# Nanobody changes against the RNA-binding protein KhpA

The target is the bacterial RNA-binding protein KhpA: MNNTESLLNFLTESLIDNKSKYRVNRLESDNNILYSIQVSKDDLGRVIGKGGKTANAIRSFIYACNRNGKKINIKFEEL

The starting nanobody, numbered sequentially along its chain: EVQLVESGGGLVQPGGSLRLSCAASGGTFSSRFVGWFRQAPGKEREFVAAINTRSGSTAYADSVKGRFTISADNSKNTAYLQMNSLKPEDTAVYYCAKLTSSGGVDWGQGTLVTVSS

The two are predicted to dock like this:
């Protein structure tokens, strides 16, 4: 698990109640990395936050990390 | 207005130790997440350590596991990074950061750590 994924897991797991319905999928291409963060329906609202603000704060932390020149996209969705 | 101020950086020999502090000033300290990042000359900023100040849970970059320890003292609005067994590769400007309730990140100004014999 790379440092970016470790931070993303830490932030997301700290916000959810149902850890048994939590999954991270990583899809990488030449120029892009997609992190698909799947959570329970009830947890999705907590992770996204009002107006998307919580999700954007998570993205801001992740974007501070070394990305090796690739574009990172983070998608939060129901499992 | 809350400001983050890092301190504790300096010059240290390989194998030595330093303790960094990140203090919040000028407001209410209420962040759940505090992190340390570092940037070496000519390199991109990288994650070092993070703490959930409510639960005490932590996360670390692989390169620092077992050597660095993040902690927080909520009564002092301060987070700490204890750095042991320092290597020349740890030379960098170290920044603390916290997630805000408004959906952003507050950054400190940085403190320089130089590990050299």
């Amino acid at each position: 698990m790379n440092n970016t994924e470790s931070l993303l897991n830490f932030l997301t797991e700290s916000l959810i109640d149902n850890k048994s319905k939590y999954r991270v999928n990583r899809l990488e291409s030449d120029n892009n990395i997609l992190y698909s963060i799947q959570v329970s329906k009830d947890d999705l609202g907590r992770v996204i936050g009002k107006g998307g603000k919580t999700a954007n704060a998570i993205r801001s932390f992740i974007y501070a990390c070394n990305r090796n020149g690739k574009k990172i996209n983070i998608k939060f969705e129901e499992l | 207005e809350v400001q983050l101020v890092e301190s504790g950086g300096g010059l240290v020999q390989p194998g030595g130790s330093l303790r960094l502090s990140c203090a919040a000033s000028g407001g209410t300290f209420s962040s759940r997440f505090v992190g340390w990042f570092r940037q070496a000359p000519g390199k991109e900023r990288e994650f070092v350590a993070a703490i959930n100040t409510r639960s005490g849970s932590t996360a670390y970059a692989d390169s620092v596991k077992g050597r660095f320890t993040i902690s927080a003292d909520n009564s002092k609005n301060t987070a700490y990074l204890q750095m042991n067994s320092l290597k020349p590769e740890d030379t960098a400007v170290y920044y603390c950061a916290k997630l805000t309730s408004s959906g952003g990140v507050d950054w400190g100004q940085g403190t320089l750590v130089t590990v050299s014999s």

All structures and outcomes here are computed predictions, with nothing measured in a lab.

## Arg32 to Tyr

What does tyrosine do at this CDR1 position?

Predicted binding is reduced. Arg32 rests against the target's Leu15, whereas Tyr32 finds no stable partner, perhaps because its rigid ring fits less well. The neighbouring binder residue Phe33 also trades target Ser14 and Leu15 for Phe61.

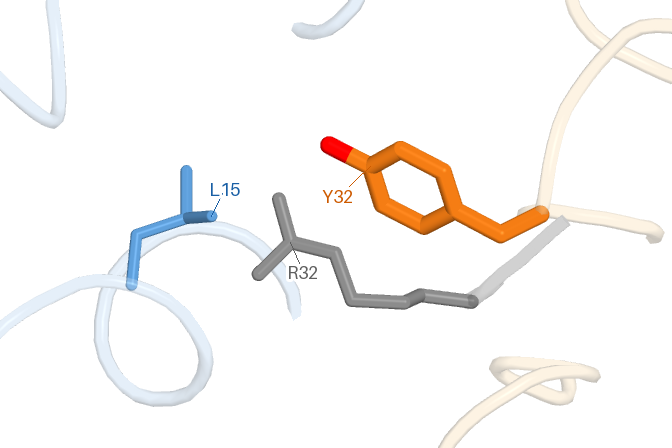
Arg32 to Tyr near target Leu15, with the old side chain gray, the new one orange and target residues blue. The close-ups each come from a single predicted structure, whose polar contacts are dashed; some don't hold up in repeat predictions, and the text doesn't count them.

## Arg32 to Ile, Phe33 to Tyr, Ser57 to Gly

How do two changes in CDR1 and one in CDR2 fare?

They come out behind in the prediction. Tyr33 keeps target Phe10 and Leu11, adds Phe61 and hydrogen bonds to the Leu11 backbone, but gives up Ser14 and Leu15. Ile32 also loses Leu15, while Gly57, like serine, only grazes Phe10. The new hydrogen bond may not repay the lost packing.

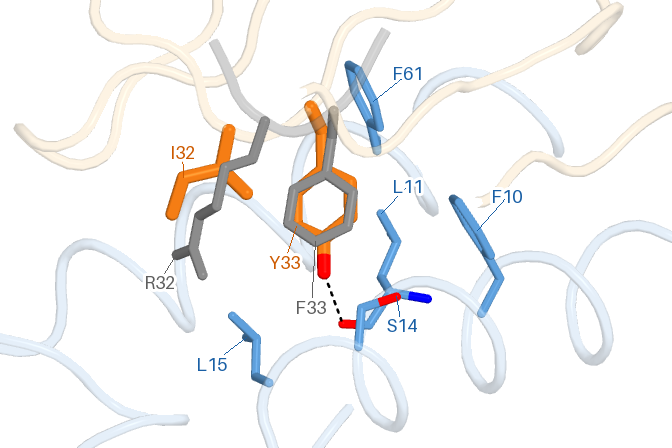
Phe33 to Tyr and Arg32 to Ile, with target Phe10, Leu11, Ser14, Leu15 and Phe61.

## Ile51 to Thr, Gly103 to Glu, Val105 to Leu

What follows from larger side chains in CDR3, with threonine in CDR2?

Predicted affinity decreases. Glu103 loses glycine's backbone hydrogen bond with target Ala57, and Leu105 touches Ala57 in place of Ser60 and Phe61. Position 51 stays peripheral. The binder shifts on the target, suggesting that the bulkier CDR3 does not fit the earlier arrangement.

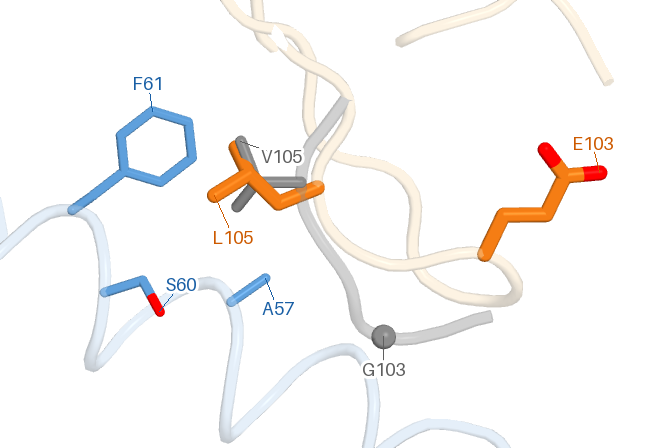
Val105 to Leu and Gly103 to Glu near target Ala57, Ser60 and Phe61, with the old binder laid onto the new pose.

## Phe33 to Met, Arg54 to Lys, Ser57 to Glu

How does methionine in CDR1 combine with altered charges in CDR2?

This step is expected to reduce affinity sharply. Glu57 gains packing on target Phe10 and a salt bridge with Lys19, and position 54 remains free of lasting contact. However, Met33 misses Leu15, and the binder's Arg45 loses its backbone hydrogen bond with target Asn66. A flexible methionine may fill this hydrophobic patch less well than a ring.

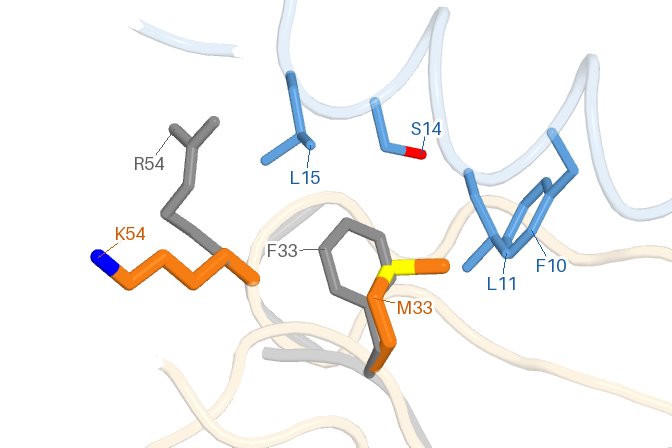
Phe33 to Met and Arg54 to Lys, with target Phe10, Leu11, Ser14 and Leu15.

## Arg32 to Leu, Ser57 to Leu, Leu99 to Thr

What happens with one change in each CDR?

Predicted binding is improved, and this becomes the parent sequence. Leu32 keeps target Leu15 with a purely nonpolar side chain, and Thr99 retains leucine's contacts with target Ala57 and Phe61. Leu57 now lies against Ser14, to which the binder's Asn52 gains a hydrogen bond, while Phe33 exchanges Ser14 for Phe61. Fuller coverage around Ser14 may help, but no single change can take the credit.

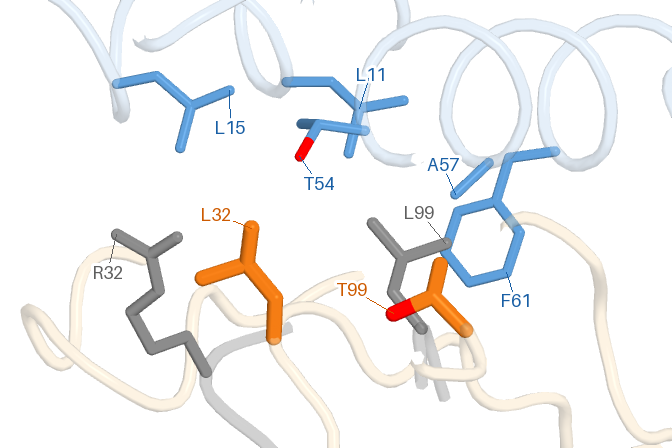
Leu99 to Thr and Arg32 to Leu, with target Leu11, Leu15, Thr54, Ala57 and Phe61.

## Val105 to Ala

What is the effect of trimming this CDR3 side chain?

It comes out ahead in the prediction and is carried forward. Valine touches target Ser60 and Phe61, and alanine keeps only Phe61. Elsewhere, the binder's Leu57 picks up target Phe10. A smaller side chain may let the surfaces settle together more easily.

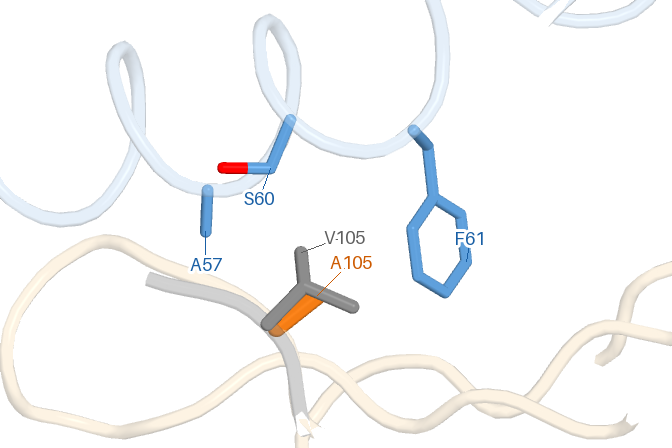
Val105 to Ala beside target Ala57, Ser60 and Phe61.

## Gly103 to Tyr

How does an aromatic ring behave here in CDR3?

Predicted affinity falls steeply. Tyr103 meets target Lys53 and Asn56 and hydrogen bonds to the backbone of target Gly51, but glycine's backbone bond with target Ala57 disappears. The loop probably relies on glycine's small size or flexibility to lie close to the helix.

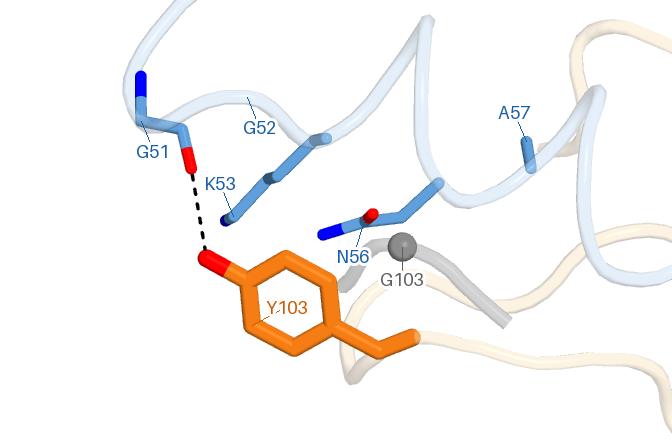
Gly103 to Tyr, with target Gly51, Gly52, Lys53, Asn56 and Ala57.

## Val34 to Leu, Thr99 to Asp, Gly104 to Ala

What comes of an acidic residue in CDR3 alongside two small enlargements?

The combination is expected to reduce affinity. Asp99 touches target Ala57 and Phe61 as threonine does, but a charge beside these nonpolar residues is probably costly. Positions 34 and 104 remain marginal. The binder's Phe33 and Phe37 also rearrange, losing target Phe10 and Leu7 respectively.

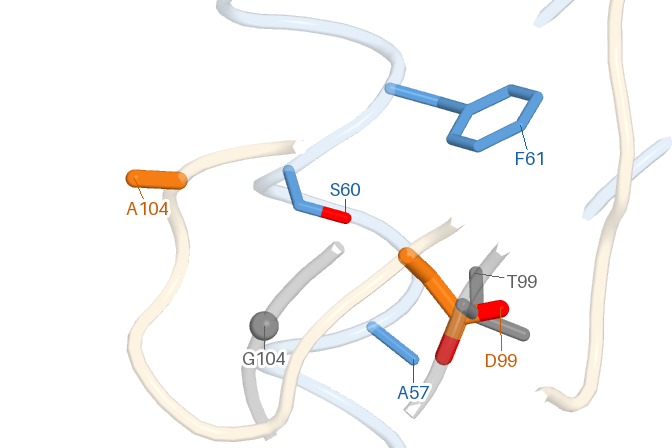
Thr99 to Asp and Gly104 to Ala near target Ala57, Ser60 and Phe61.

## Ile51 to Ala, Asn52 to Ser, Ser102 to Gly

Does shortening three side chains matter?

Predicted binding is essentially unchanged, so the parent sequence stays. Positions 51 and 102 hardly reach the target either way. Ser52 loses asparagine's hydrogen bond to target Ser14, and the binder's Leu32 and Leu57 let go of Leu15 and Ser14. The contacts do not explain why this costs so little.

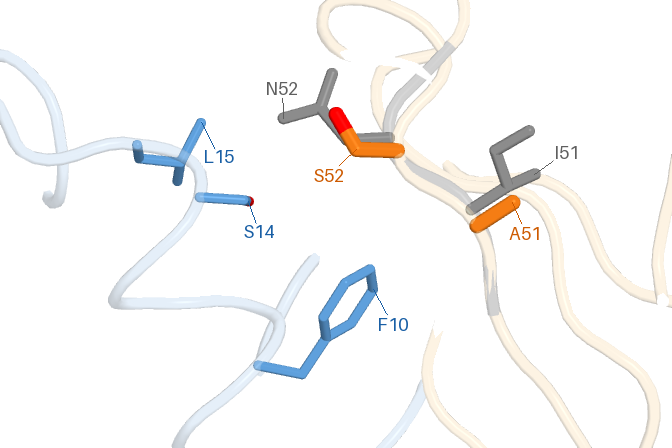
Asn52 to Ser and Ile51 to Ala, with target Phe10, Ser14 and Leu15.

## Phe33 to Ser, Ala59 to Val, Gly103 to Ser

How do two serines and a CDR2 valine perform?

They come out far behind in the prediction. Ser33 only skims the patch of target Phe10, Leu11, Leu15 and Phe61 that phenylalanine covers, and Ser103 lacks the backbone bond with target Ala57. Val59 keeps Phe10 and adds Ser6, which seems small compensation for either loss.

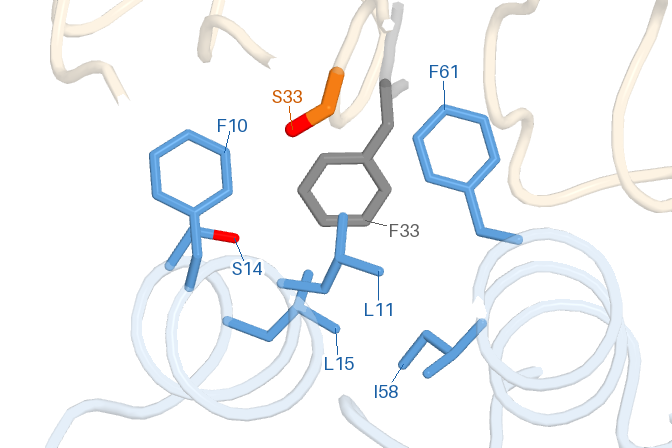
Phe33 to Ser, with target Phe10, Leu11, Ser14, Leu15, Ile58 and Phe61.

## Gly35 to Ala, Leu57 to Met, Gly104 to Tyr

What if two glycines gain side chains and a leucine becomes methionine?

Predicted binding is greatly reduced. Ala35 gains packing on target Phe61, and Met57 preserves leucine's contacts with Phe10 and Ser14. Tyr104 makes no lasting contact where glycine brushes target Ala57 and Ser60. Crowding at either former glycine is possible, though the contacts give no clear cause.

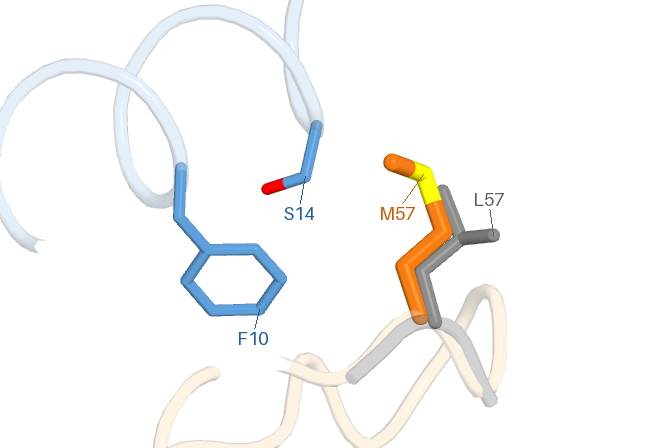
Leu57 to Met beside target Phe10 and Ser14.

## Asn52 to Trp, Leu57 to Tyr, Thr58 to Phe

How does CDR2 respond to three aromatic residues?

Predicted affinity drops sharply. The binder can no longer be placed reliably on the target, so its new contacts are unknown. In the parent sequence, Asn52 and Leu57 fit against target Ser14, with Leu57 also on Phe10, and three rings may be too bulky there.

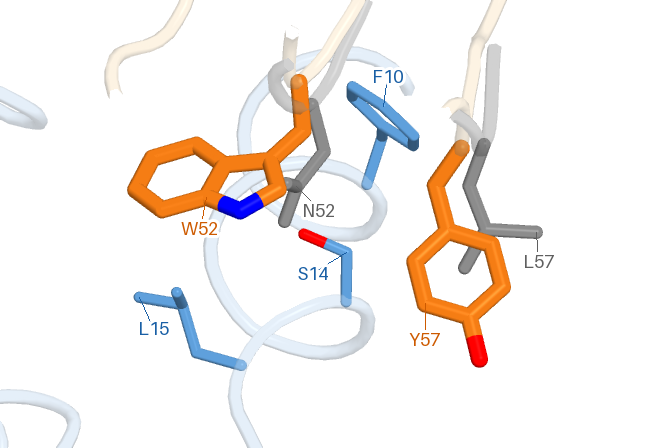
Asn52 to Trp and Leu57 to Tyr near target Phe10, Ser14 and Leu15, with the variant laid onto the earlier design's pose.

## Thr58 to Ser, Gly103 to Ala, Gly104 to Phe

What results from replacing adjacent CDR3 glycines while shortening position 58?

A large decrease in affinity is predicted. Ala103 loses the backbone bond with target Ala57, Phe104 merely grazes Ser60, and position 58 stays peripheral. The binder's Leu32 and Phe33 also lose target Leu15 and Phe10, so an altered CDR3 may unsettle the wider interface.

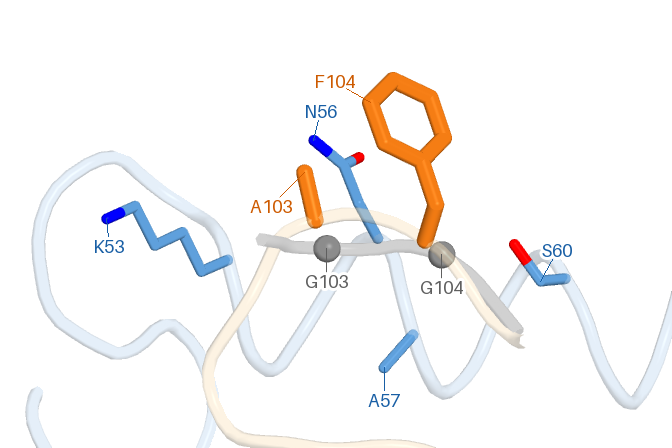
Gly103 to Ala and Gly104 to Phe, with target Lys53, Asn56, Ala57 and Ser60.

## Phe29 to Ile, Ser31 to Thr, Ser55 to Asn

Do changes at three positions without steady target contact make a difference?

They are expected to enhance affinity, and the variant becomes the parent sequence. Ile29 and Thr31 still have no steady partner, but Asn55, longer than serine, hydrogen bonds to the backbone of target Ser14. The binder's Phe47 also gains a backbone hydrogen bond to target Asn3. These bonds plausibly help, although the changes are not tested separately.

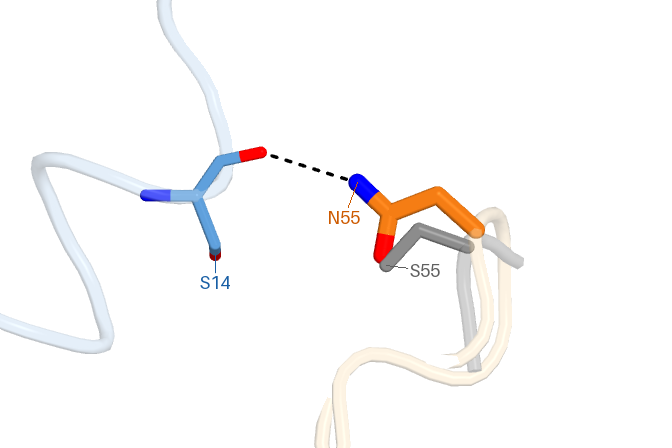
Ser55 to Asn beside target Ser14.

## Thr58 to Leu

What does a more hydrophobic residue do at this CDR2 position?

Predicted affinity holds about level, and the change is not kept. Threonine and leucine both barely reach target Phe10, so the added nonpolar surface probably has little to pack against.

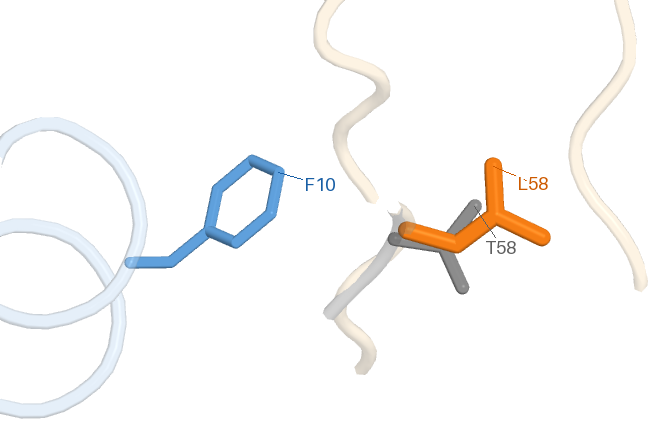
Thr58 to Leu near target Phe10.

## Phe33 to Leu, Gly35 to Leu, Gly103 to Pro

How do two CDR1 leucines and a CDR3 proline fare?

Predicted binding is much reduced. Leu33 keeps target Phe10 and adds Ser14 but loses Leu11, Leu15 and Phe61, while Leu35 gains Phe61. The binder's Leu32 loses Leu15, and its Phe47 loses Asn3. Gly103 touches the target only lightly in this parent sequence, as does proline, which may nonetheless constrain the loop.

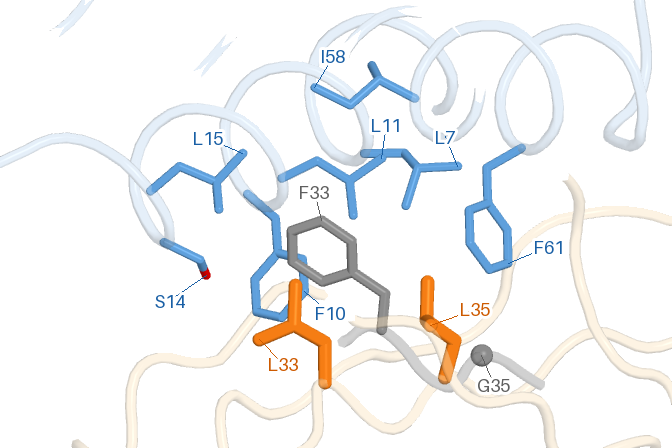
Phe33 to Leu and Gly35 to Leu, with target Leu7, Phe10, Leu11, Ser14, Leu15, Ile58 and Phe61.

## What the predictions favor

The best design carries Ile29, Thr31, Leu32, Asn55, Leu57, Thr99 and Ala105. It comes out far ahead of the start, with a confidently predicted interface.

Its sequence is: EVQLVESGGGLVQPGGSLRLSCAASGGTISTLFVGWFRQAPGKEREFVAAINTRNGLTAYADSVKGRFTISADNSKNTAYLQMNSLKPEDTAVYYCAKTTSSGGADWGQGTLVTVSS

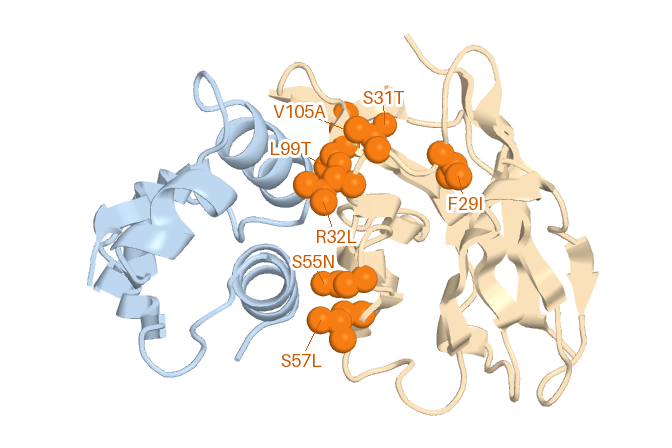
The final complex, with the target pale blue, the binder pale orange and side chains that differ from the start as orange spheres.

The predictions favor covering the target's hydrophobic Leu7, Phe10, Leu11, Leu15 and Phe61. The binder's Phe33 sits at the centre, and every variant replacing it falls behind, though always with other changes. Aromatic framework residues Phe37, Phe47 and Trp107 extend the packing, and Arg45 forms a backbone hydrogen bond with target Asn66.

At the edge, the favored binder has leucines at 32 and 57, against target Leu15, Phe10 and Ser14, and asparagines at 52 and 55 that hydrogen bond to Ser14, although Asn52 appears replaceable. Facing target Ala57 and Phe61, it has small, uncharged residues: Ala97, Thr99 and Ala105.

The predictions argue against tyrosine at binder position 32 or 103 and, less directly, against a charge at 99, a cluster of rings in CDR2, and any replacement of glycines 35, 103 and 104. Contacts gained at the rim do not appear to make up for disturbing the close central fit.